User: The target is a DUF7344 domain-containing protein from Natrialbaceae, possibly just one domain of it.

Target sequence: MVVWSTVEALVAIVAAVDETVVHALHSAGALAHTARRRALSILLEREPVGRERLAALLAADEAVPHDDAERIELTLHHEHLPRLEAELFVEYDHRSGDVVLWKEPDAVRESLESV

Starting antibody Fv, heavy chain (HC) and light chain (LC), each numbered sequentially: VH: QVQLPESGPRLVKPSETLSLTCSVSGESISSSSYYWTWIRQHPGKGLEWIGNINHSGTTNYSPSLKTRLTISIDTSKNQFYLRLNSATAADTAVYYCARALPRKDESGETYQRMDVWGQGTTVTVSS VL: DIVMTQSPLSLPVTPGEPASISCRSSQSSVDPNVPQYADWYLQKPGQSPQLLIYLNSFRASGVPDRFSGSGSGTYFTLKISRVEAEDVGVYYCMQSGEDTLTFGQGTKVEIK

Predicted structure:
């Protein structure tokens, strides 16, 4: 009886840690790419930002090693914005091309500082 | 998770001061990220913005109420306050506090949205 | 002084049908390249208002995708693709700036 209750408690703790680790890995993966981190930094300062404008700002950013805004815009559309959206950092309106933060700005700042 | 209960007297006599407290929980009122906002709703009418205050005590007031209005903040108590002097029957309303998130657009213009609201408290101004 | 004008002010609906509410800002655009934004709030019967749509078209957390919004110049629209009984209440558009916030008069949506 007591042993069973202890096992039940341990299983609950392990399950909670597993989910926490999985969420941390997914969030870290979303922030692993410099372009995604710089995009969030831009959105912390202003929103909404259109995909085209966001690509132009990233193209001008010395930390982002890409050759032109058109290529960055395609990568934003097909990869970076969907990746950020899946981890609830942004909301991306595909029709207008507009991007906003979904997470609260303070939470985004904290996530960026831990990278 | 963030909660904003309003409190204060439900009955105020004409010419007296209407005073309300908003107690913030689940978030520090010292954060520079938010404006702390008062909104009211007259019986059977729409929403009316009263004013706001930030963490440093900077306020913005509705022009229609500005001459009677004081909003203040006490970060040590995690509370902000509404004082409306010289109350009249026209001040009878449900009063809400709300957390407003200010953001800037590409042109640098500020806008704000209220993403958390209190439950509201009814204040009646009557003899 | 910004005035937000909603139409209609009363909107009886049949569940399952679409609904549309419009809002117009009196704010003149000085620069046609600077877009204007409106937010939408819903106040269900006996409840506090809640944020529904912000920046014209973005849904707040937990808002179903049957709600959509748009804006063009000083005109803003909220649409419900298929009205449900839980959608009844008063809808408010709102426009804000650094030191201003103005709500529309409200549109009461109710089952007919």
């Amino acid at each position: 009886m007591v042993v069973w209750s202890t096992v039940e408690a341990l299983v609950a703790i392990v399950a909670a840690v597993d989910e926490t680790v999985v969420h941390a890995l997914h969030s870290a993966g979303a922030l692993a790419h410099t372009a995604r981190r710089r995009a969030l930094s831009i959105l912390l300062e202003r929103e909404p930002v259109g995909r085209e404008r966001l690509a132009a700002l990233l193209a001008a950013d010395e930390a982002v090693p890409h050759d032109d805004a058109e290529r960055i815009e395609l990568t934003l559309h097909h990869e970076h914005l969907p990746r950020l959206e899946a981890e609830l950092f942004v909301e991306y309106d595909h029709r207008s091309g507009d991007v906003v933060l979904w997470k609260e700005p303070d939470a985004v700042r904290e996530s960026l500082e831990s990278v | 998770q963030v909660q904003l209960p309003e409190s204060g007297p439900r009955l105020v006599k004409p010419s007296e001061t209407l005073s309300l407290t908003c107690s913030v929980s689940g978030e520090s009122i010292s954060s520079s990220s938010y404006y702390w906002t008062w909104i009211r709703q007259h019986p059977g009418k729409g929403l009316e913005w009263i004013g706001n205050i930030n963490h440093s005590g900077t306020t913005n007031y509705s022009p229609s109420l500005k001459t009677r209005l004081t909003i203040s903040i006490d970060t040590s108590k995690n509370q902000f306050y509404l004082r409306l002097n010289s109350a009249t029957a026209a001040d009878t309303a449900v009063y809400y506090c709300a957390r407003a998130l200010p953001r800037k657009d590409e042109s640098g213009e500020t806008y704000q949205r209220m993403d958390v609201w209190g439950q509201g408290t009814t204040v009646t101004v009557s003899s | 002084d910004i005035v937000m004008t909603q139409s209609p002010l009363s909107l009886p609906v049949t569940p399952g049908e679409p609904a549309s509410i419009s809002c117009r800002s009196s704010q003149s655009s000085v620069d046609p390249n600077v877009p204007q934004y409106a937010d939408w709030y819903l106040q269900k019967p006996g409840q506090s208002p809640q944020l529904l749509i912000y920046l014209n078209s973005f849904r707040a957390s937990g808002v179903p995708d049957r709600f959509s919004g748009s804006g063009s110049g000083t005109y803003f629209t909220l649409k419900i693709s298929r009205v449900e009984a839980e959608d009844v209440g008063v809808y408010y558009c709102m426009q804000s700036g650094e030191d201003t916030l103005t709500f529309g008069q409200g549109t009461k949506v109710e089952i007919k």

All structures and binding outcomes here are predicted by computation, and none is measured.

What does LC Y54F do?

Reply: It is predicted to boost binding. LC Tyr54, a framework residue, only grazes the target's Glu91, Val100 and Leu101, whereas Phe rests against Val100 on a strand. Shedding the hydroxyl probably suits this nonpolar spot. The variant becomes the best design so far.

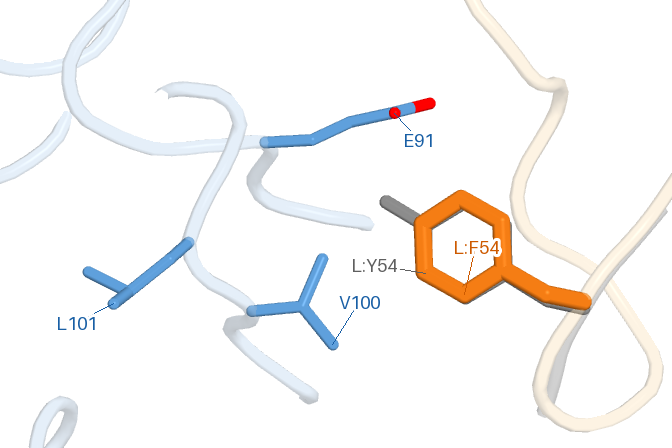
LC Y54F beside target Glu91, Val100 and Leu101, with the old side chain gray, the new one orange and target residues blue. Here and below, any dashes link polar atoms that lie close in one sampled model; the description keeps to bonds found in a majority of the models.

User: What about HC D105S?

Reply: Predicted binding is essentially unchanged, and the mutation is not kept. Asp and Ser at this CDR-H3 position both just brush the target's Arg46 and Glu47, so the charge seems to contribute little.

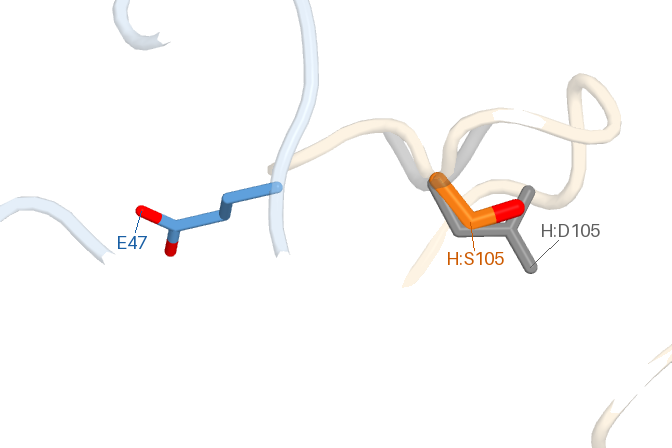
HC D105S near target Glu47.

User: And HC E106N, next door?

Reply: This variant is predicted to bind more weakly and is dropped. HC Glu106 lies against the target's Arg46 and Val49 and forms a salt bridge with Arg53. The shorter, neutral Asn trades all that for a hydrogen bond to the backbone of target Pro48, apparently too little in return.

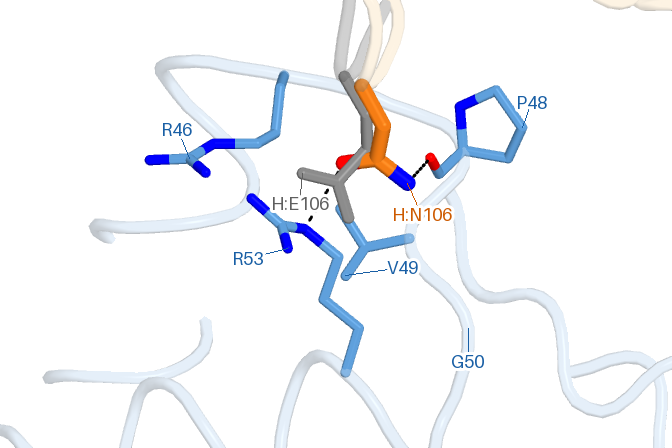
HC E106N with target Arg46, Pro48, Val49, Gly50 and Arg53.

User: How does HC R99H fare?

Reply: It is computed to be unfavorable, so HC Arg99 stays. This CDR-H3 arginine forms a salt bridge with the target's Glu104, while His, shorter and mostly uncharged, makes no lasting contact. HC Glu27 also ceases to sit near Glu104, but relief from that like-charge pairing evidently does not make up for the loss.

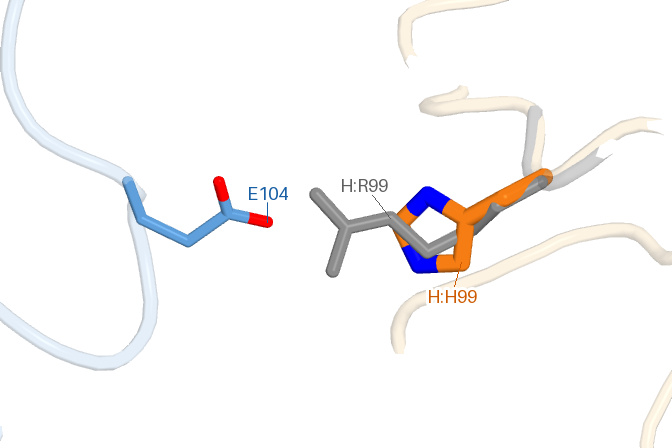
HC R99H and target Glu104.

User: What happens with LC Y37L?

Reply: It is predicted to diminish binding and is set aside. Both Tyr and Leu at this CDR-L1 position lean on the target's Pro48, so the contacts alone don't explain the difference. A flat aromatic ring may simply fit proline better.

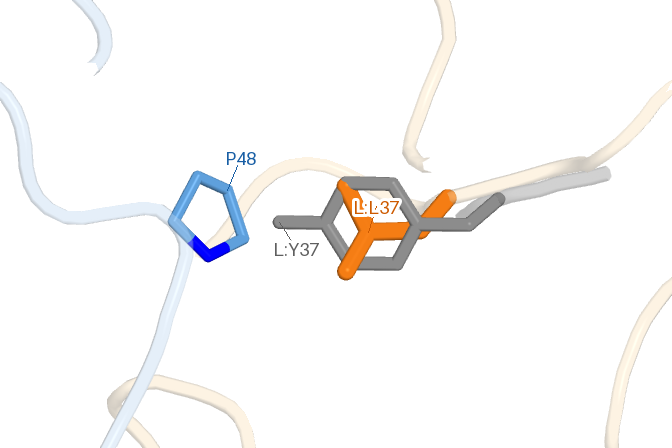
LC Y37L next to target Pro48.

User: What about HC E106L + LC F58W?

Reply: The pair is predicted to bind more tightly and becomes the best design so far. HC Leu106 gives up the salt bridge but lies against the target's Arg46, Val49 and Arg53, and arginine's long stem can offer a nonpolar surface. In CDR-L2, LC Trp58 covers the same target strand residues as Phe (Glu91, Asp93, Asp98 and Val100) and adds Val99.

Elsewhere, HC Asp105 gains a backbone hydrogen bond to target Arg46, and LC Phe54 reaches target Trp102. Broader packing plausibly explains the gain, though neither mutation can be credited alone.

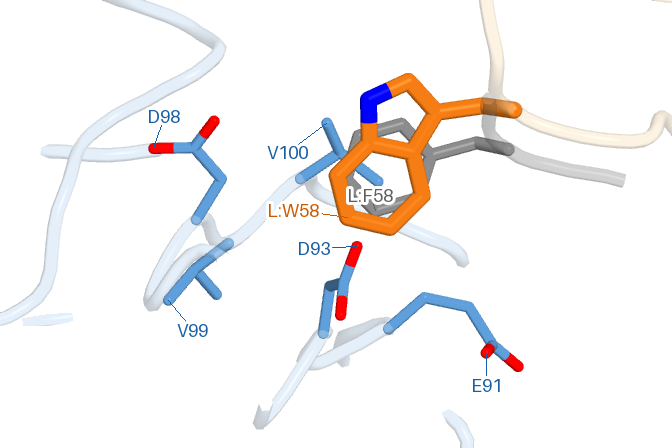
LC F58W with target Glu91, Asp93, Asp98, Val99 and Val100.

User: How about HC Y34Q + HC R103H?

Reply: This combination is computed to be strongly unfavorable and is discarded. HC Tyr34, in CDR-H1, normally hydrogen bonds to the target's Glu104. HC Arg103, in CDR-H3, hydrogen bonds to the backbone of target Leu43 and Leu44, in a helix, and lies along Glu47, forming a salt bridge with it. The variant cannot be placed reliably on the target, so its contacts are unknown, and this result cannot separate the two mutations.

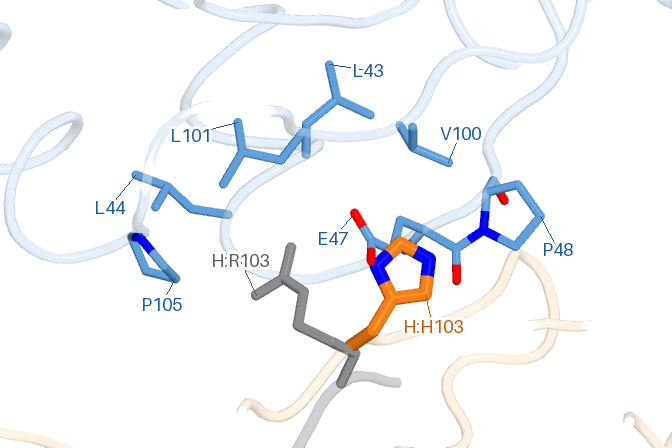
HC R103H, laid onto the earlier design's pose, with target Leu43, Leu44, Glu47, Pro48, Val100, Leu101 and Pro105.

User: What does HC Y111H do?

Reply: Predicted binding gets tighter, making this the best design so far. In the starting design, HC Tyr111 of CDR-H3 hydrogen bonds to the backbone of target Glu47, but by now it has no stable contact, and neither does His. The contacts leave the gain unexplained, though an effect on loop shape is possible.

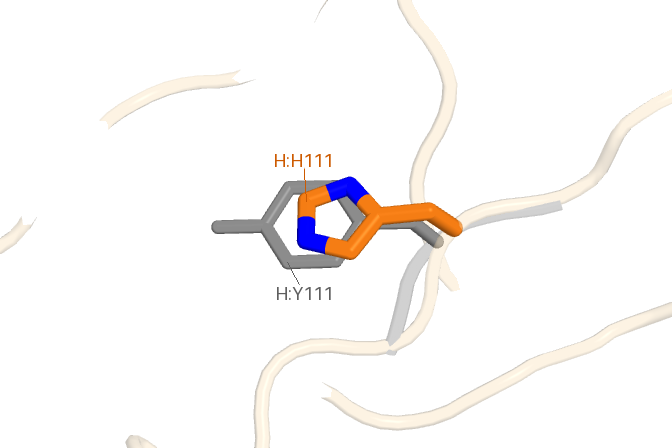
HC Y111H, with no target residue close enough to be drawn.

User: And HC G108F?

Reply: The variant is predicted to bind much more weakly and is not kept. HC Gly108, in CDR-H3, only skims the target's Arg46, and with Phe there is no dependable model of the complex. The ring may crowd the site, or the loop may need backbone angles that glycine adopts most easily.

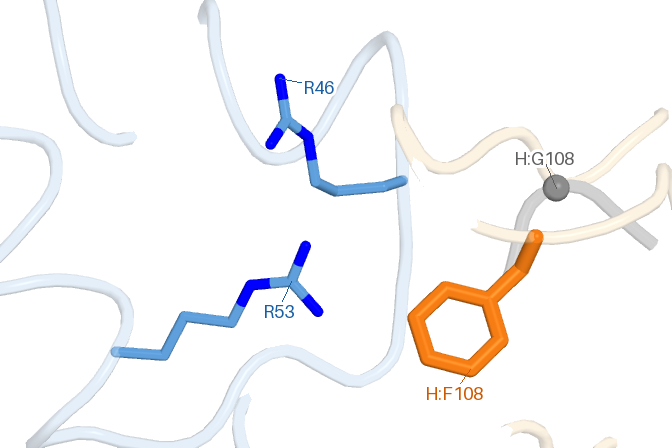
HC G108F near target Arg46 and Arg53.

User: What comes of HC R99S + LC Y37P?

Reply: Together they are predicted to diminish binding sharply, and both are dropped. The binding mode becomes uncertain. Ser cannot reproduce HC Arg99's salt bridge to target Glu104, and Pro removes the LC ring that meets target Pro48 while constraining the backbone. Each position has already fared worse with another substitution, so both may contribute.

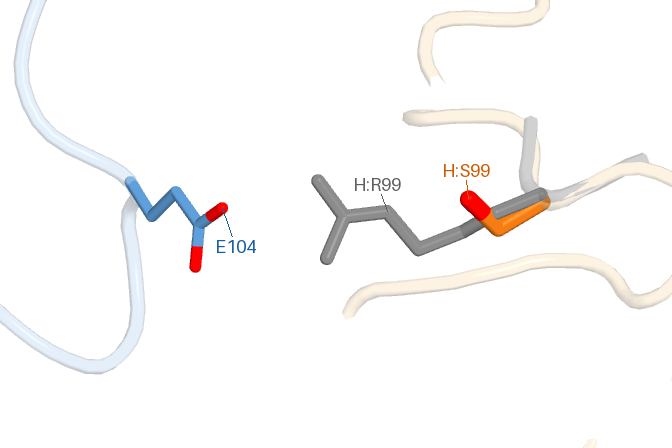
HC R99S, laid onto the earlier design's pose, with target Glu104.

User: What about HC R103H on its own?

Reply: It is computed to be highly unfavorable, so it is rejected. No trustworthy placement emerges. His probably lacks the reach and charge to link the target's Leu43 and Leu44 backbone with Glu47. This mutation could account for the earlier result with HC Y34Q, whose own effect remains unknown.

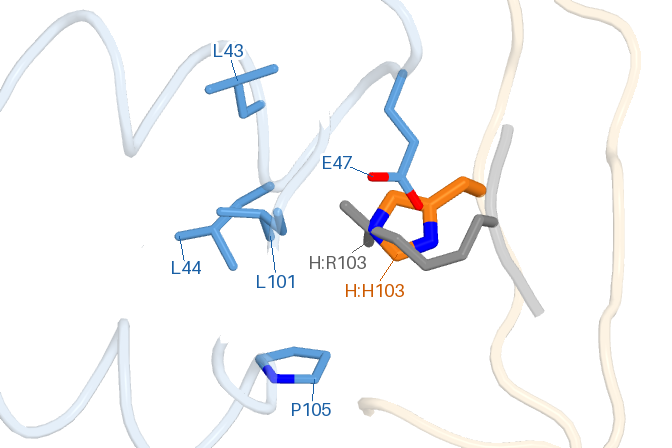
HC R103H with target Leu43, Leu44, Glu47, Leu101 and Pro105.

User: How does HC R103W + LC F54T fare?

Reply: This variant is predicted to bind far more weakly and is discarded. Its position on the target is unresolved. Trp offers bulk without HC Arg103's positive charge, and Thr removes the LC ring that touches target Val100 and Trp102. Either loss could matter, and their shares cannot be told apart.

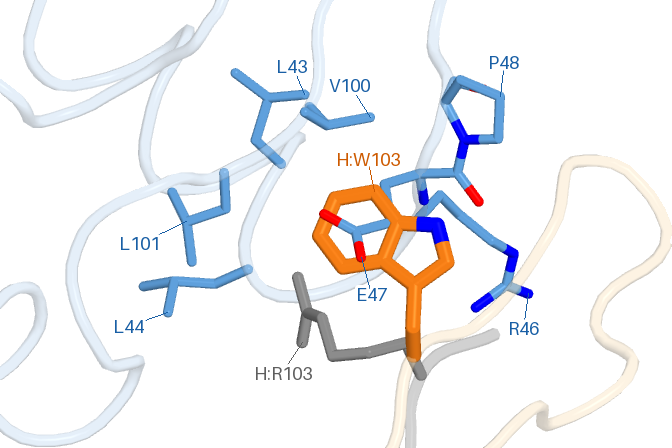
HC R103W, laid onto the earlier design's pose, with target Leu43, Leu44, Arg46, Glu47, Pro48, Val100 and Leu101.

User: What does HC Y34W do?

Reply: It is computed to be about neutral, and HC Tyr34 stays. Tyr hydrogen bonds to the target's Glu104, while Trp rests against that residue instead. Contact from a broad ring seems able to stand in for the hydrogen bond.

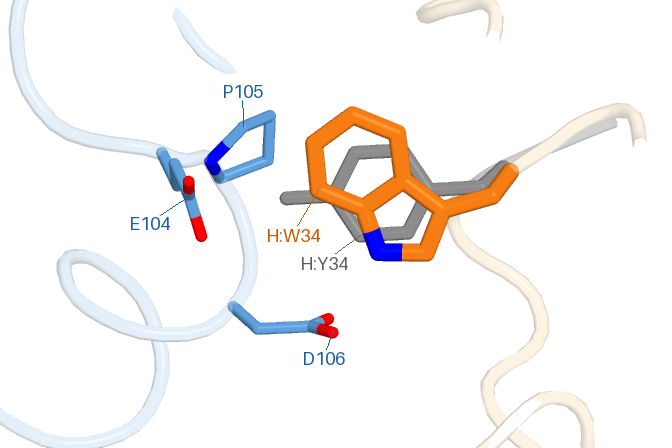
HC Y34W beside target Glu104, Pro105 and Asp106.

User: And HC Y34I?

Reply: It is predicted to diminish binding greatly and is dropped. The model no longer settles on a convincing complex. Since Trp is tolerated without the hydrogen bond to target Glu104, the likelier problem is that short, branched Ile lacks an aromatic ring's reach and flat face.

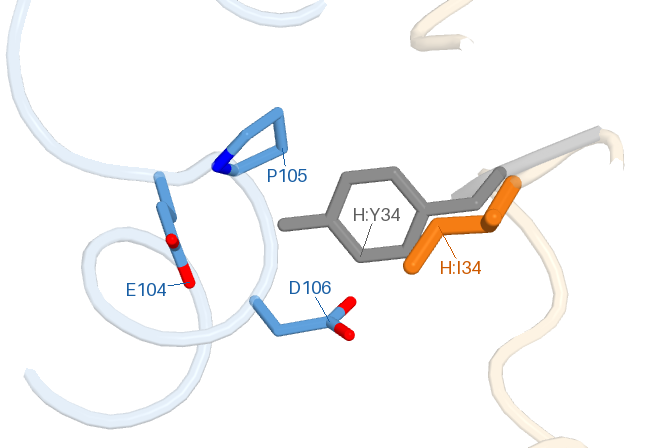
HC Y34I, laid onto the earlier design's pose, with target Glu104, Pro105 and Asp106.

User: What happens with HC R103L?

Reply: Predicted binding is much weaker, so HC Arg103 remains. Again the antibody cannot be placed with confidence. Leu can mimic part of arginine's stem, but it can neither hydrogen bond to the target's Leu43 and Leu44 backbone nor pair with Glu47. Along with the His result, this suggests that the long, charged side chain is needed.

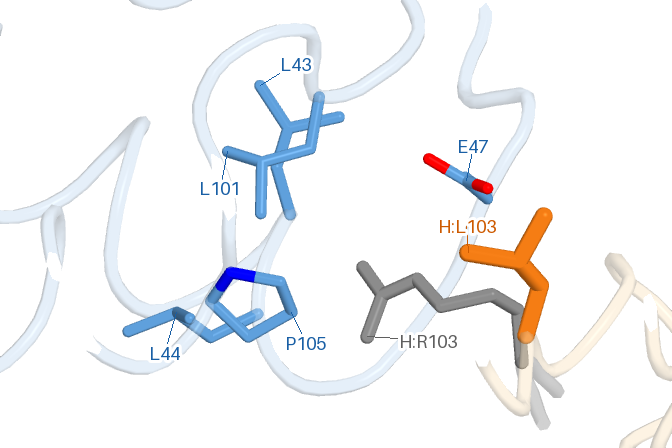
HC R103L with target Leu43, Leu44, Glu47, Leu101 and Pro105.

User: How about HC G108Y?

Reply: The mutation is computed to be very unfavorable and is not kept. As with Phe, the bound arrangement is uncertain, so adding a hydroxyl offers no rescue. This spot near target Arg46 appears intolerant of large rings, though small side chains are untested.

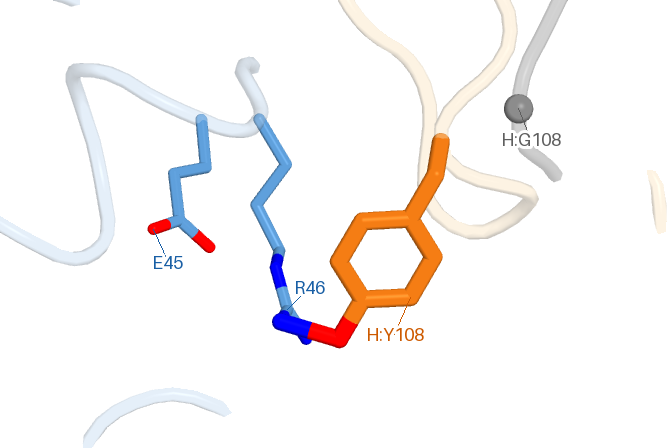
HC G108Y near target Glu45 and Arg46.

User: What about HC S33T + HC L106F?

Reply: The pair is predicted to bind about as tightly as the best design so far, and is not adopted. In CDR-H1, HC Thr33 keeps Ser's hydrogen bonds to the target's Asp106 and Arg109 and also touches Pro105. HC Leu106 by now contacts only target Arg46, whereas Phe also reaches Val49, Arg53 and Leu57 and makes a backbone hydrogen bond to Arg46. The extra contacts bring no net predicted gain, for reasons they do not reveal.

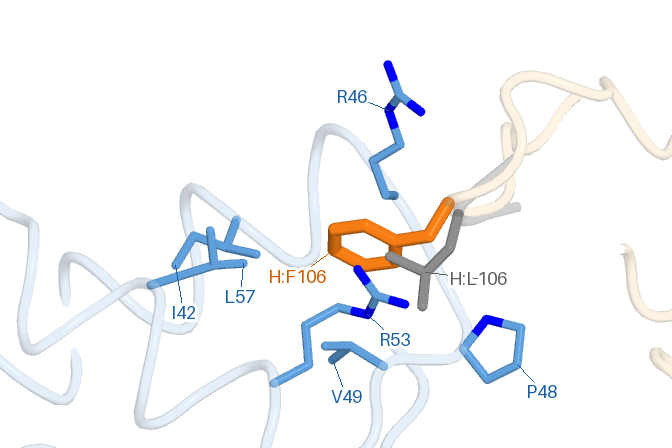
HC L106F with target Ile42, Arg46, Pro48, Val49, Arg53 and Leu57.

User: Which design is best overall?

Reply: The one carrying LC Y54F + HC E106L + LC F58W + HC Y111H. It is predicted to bind far more tightly than the starting design, and its interface is modelled with confidence.

Final sequence: VH: QVQLPESGPRLVKPSETLSLTCSVSGESISSSSYYWTWIRQHPGKGLEWIGNINHSGTTNYSPSLKTRLTISIDTSKNQFYLRLNSATAADTAVYYCARALPRKDLSGETHQRMDVWGQGTTVTVSS VL: DIVMTQSPLSLPVTPGEPASISCRSSQSSVDPNVPQYADWYLQKPGQSPQLLIFLNSWRASGVPDRFSGSGSGTYFTLKISRVEAEDVGVYYCMQSGEDTLTFGQGTKVEIK

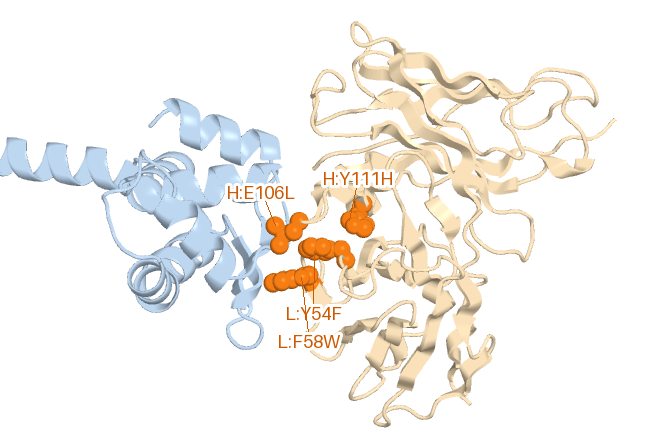
The whole final complex, with the target pale blue, the binder pale orange and side chains that differ from the start as orange spheres.

User: What does this target want from a binder?

Reply: The predictions favor arginines facing its loop glutamates. HC Arg103 pairs with target Glu47 and grips the backbone of Leu43 and Leu44, while HC Arg99 pairs with Glu104. HC Arg113 adds a salt bridge to Glu47, and HC Ser31 and Ser33 hydrogen bond to target Asp106, though none of these three is varied alone.

They also favor aromatic rings: Tyr or Trp at HC 34 by target Glu104, Tyr at LC 37 on Pro48, and Phe at LC 54 against Val100 and Trp102. Trp at LC 58 over the target's strands and Leu at HC 106 by Arg46 are favored as a pair. His is preferred to Tyr at HC 111, without a contact to explain it.

The predictions argue against replacing HC Arg99 or Arg103, swapping the rings at HC 34 or LC 37 for aliphatic side chains, using Asn at HC 106, or putting a large ring in place of HC Gly108.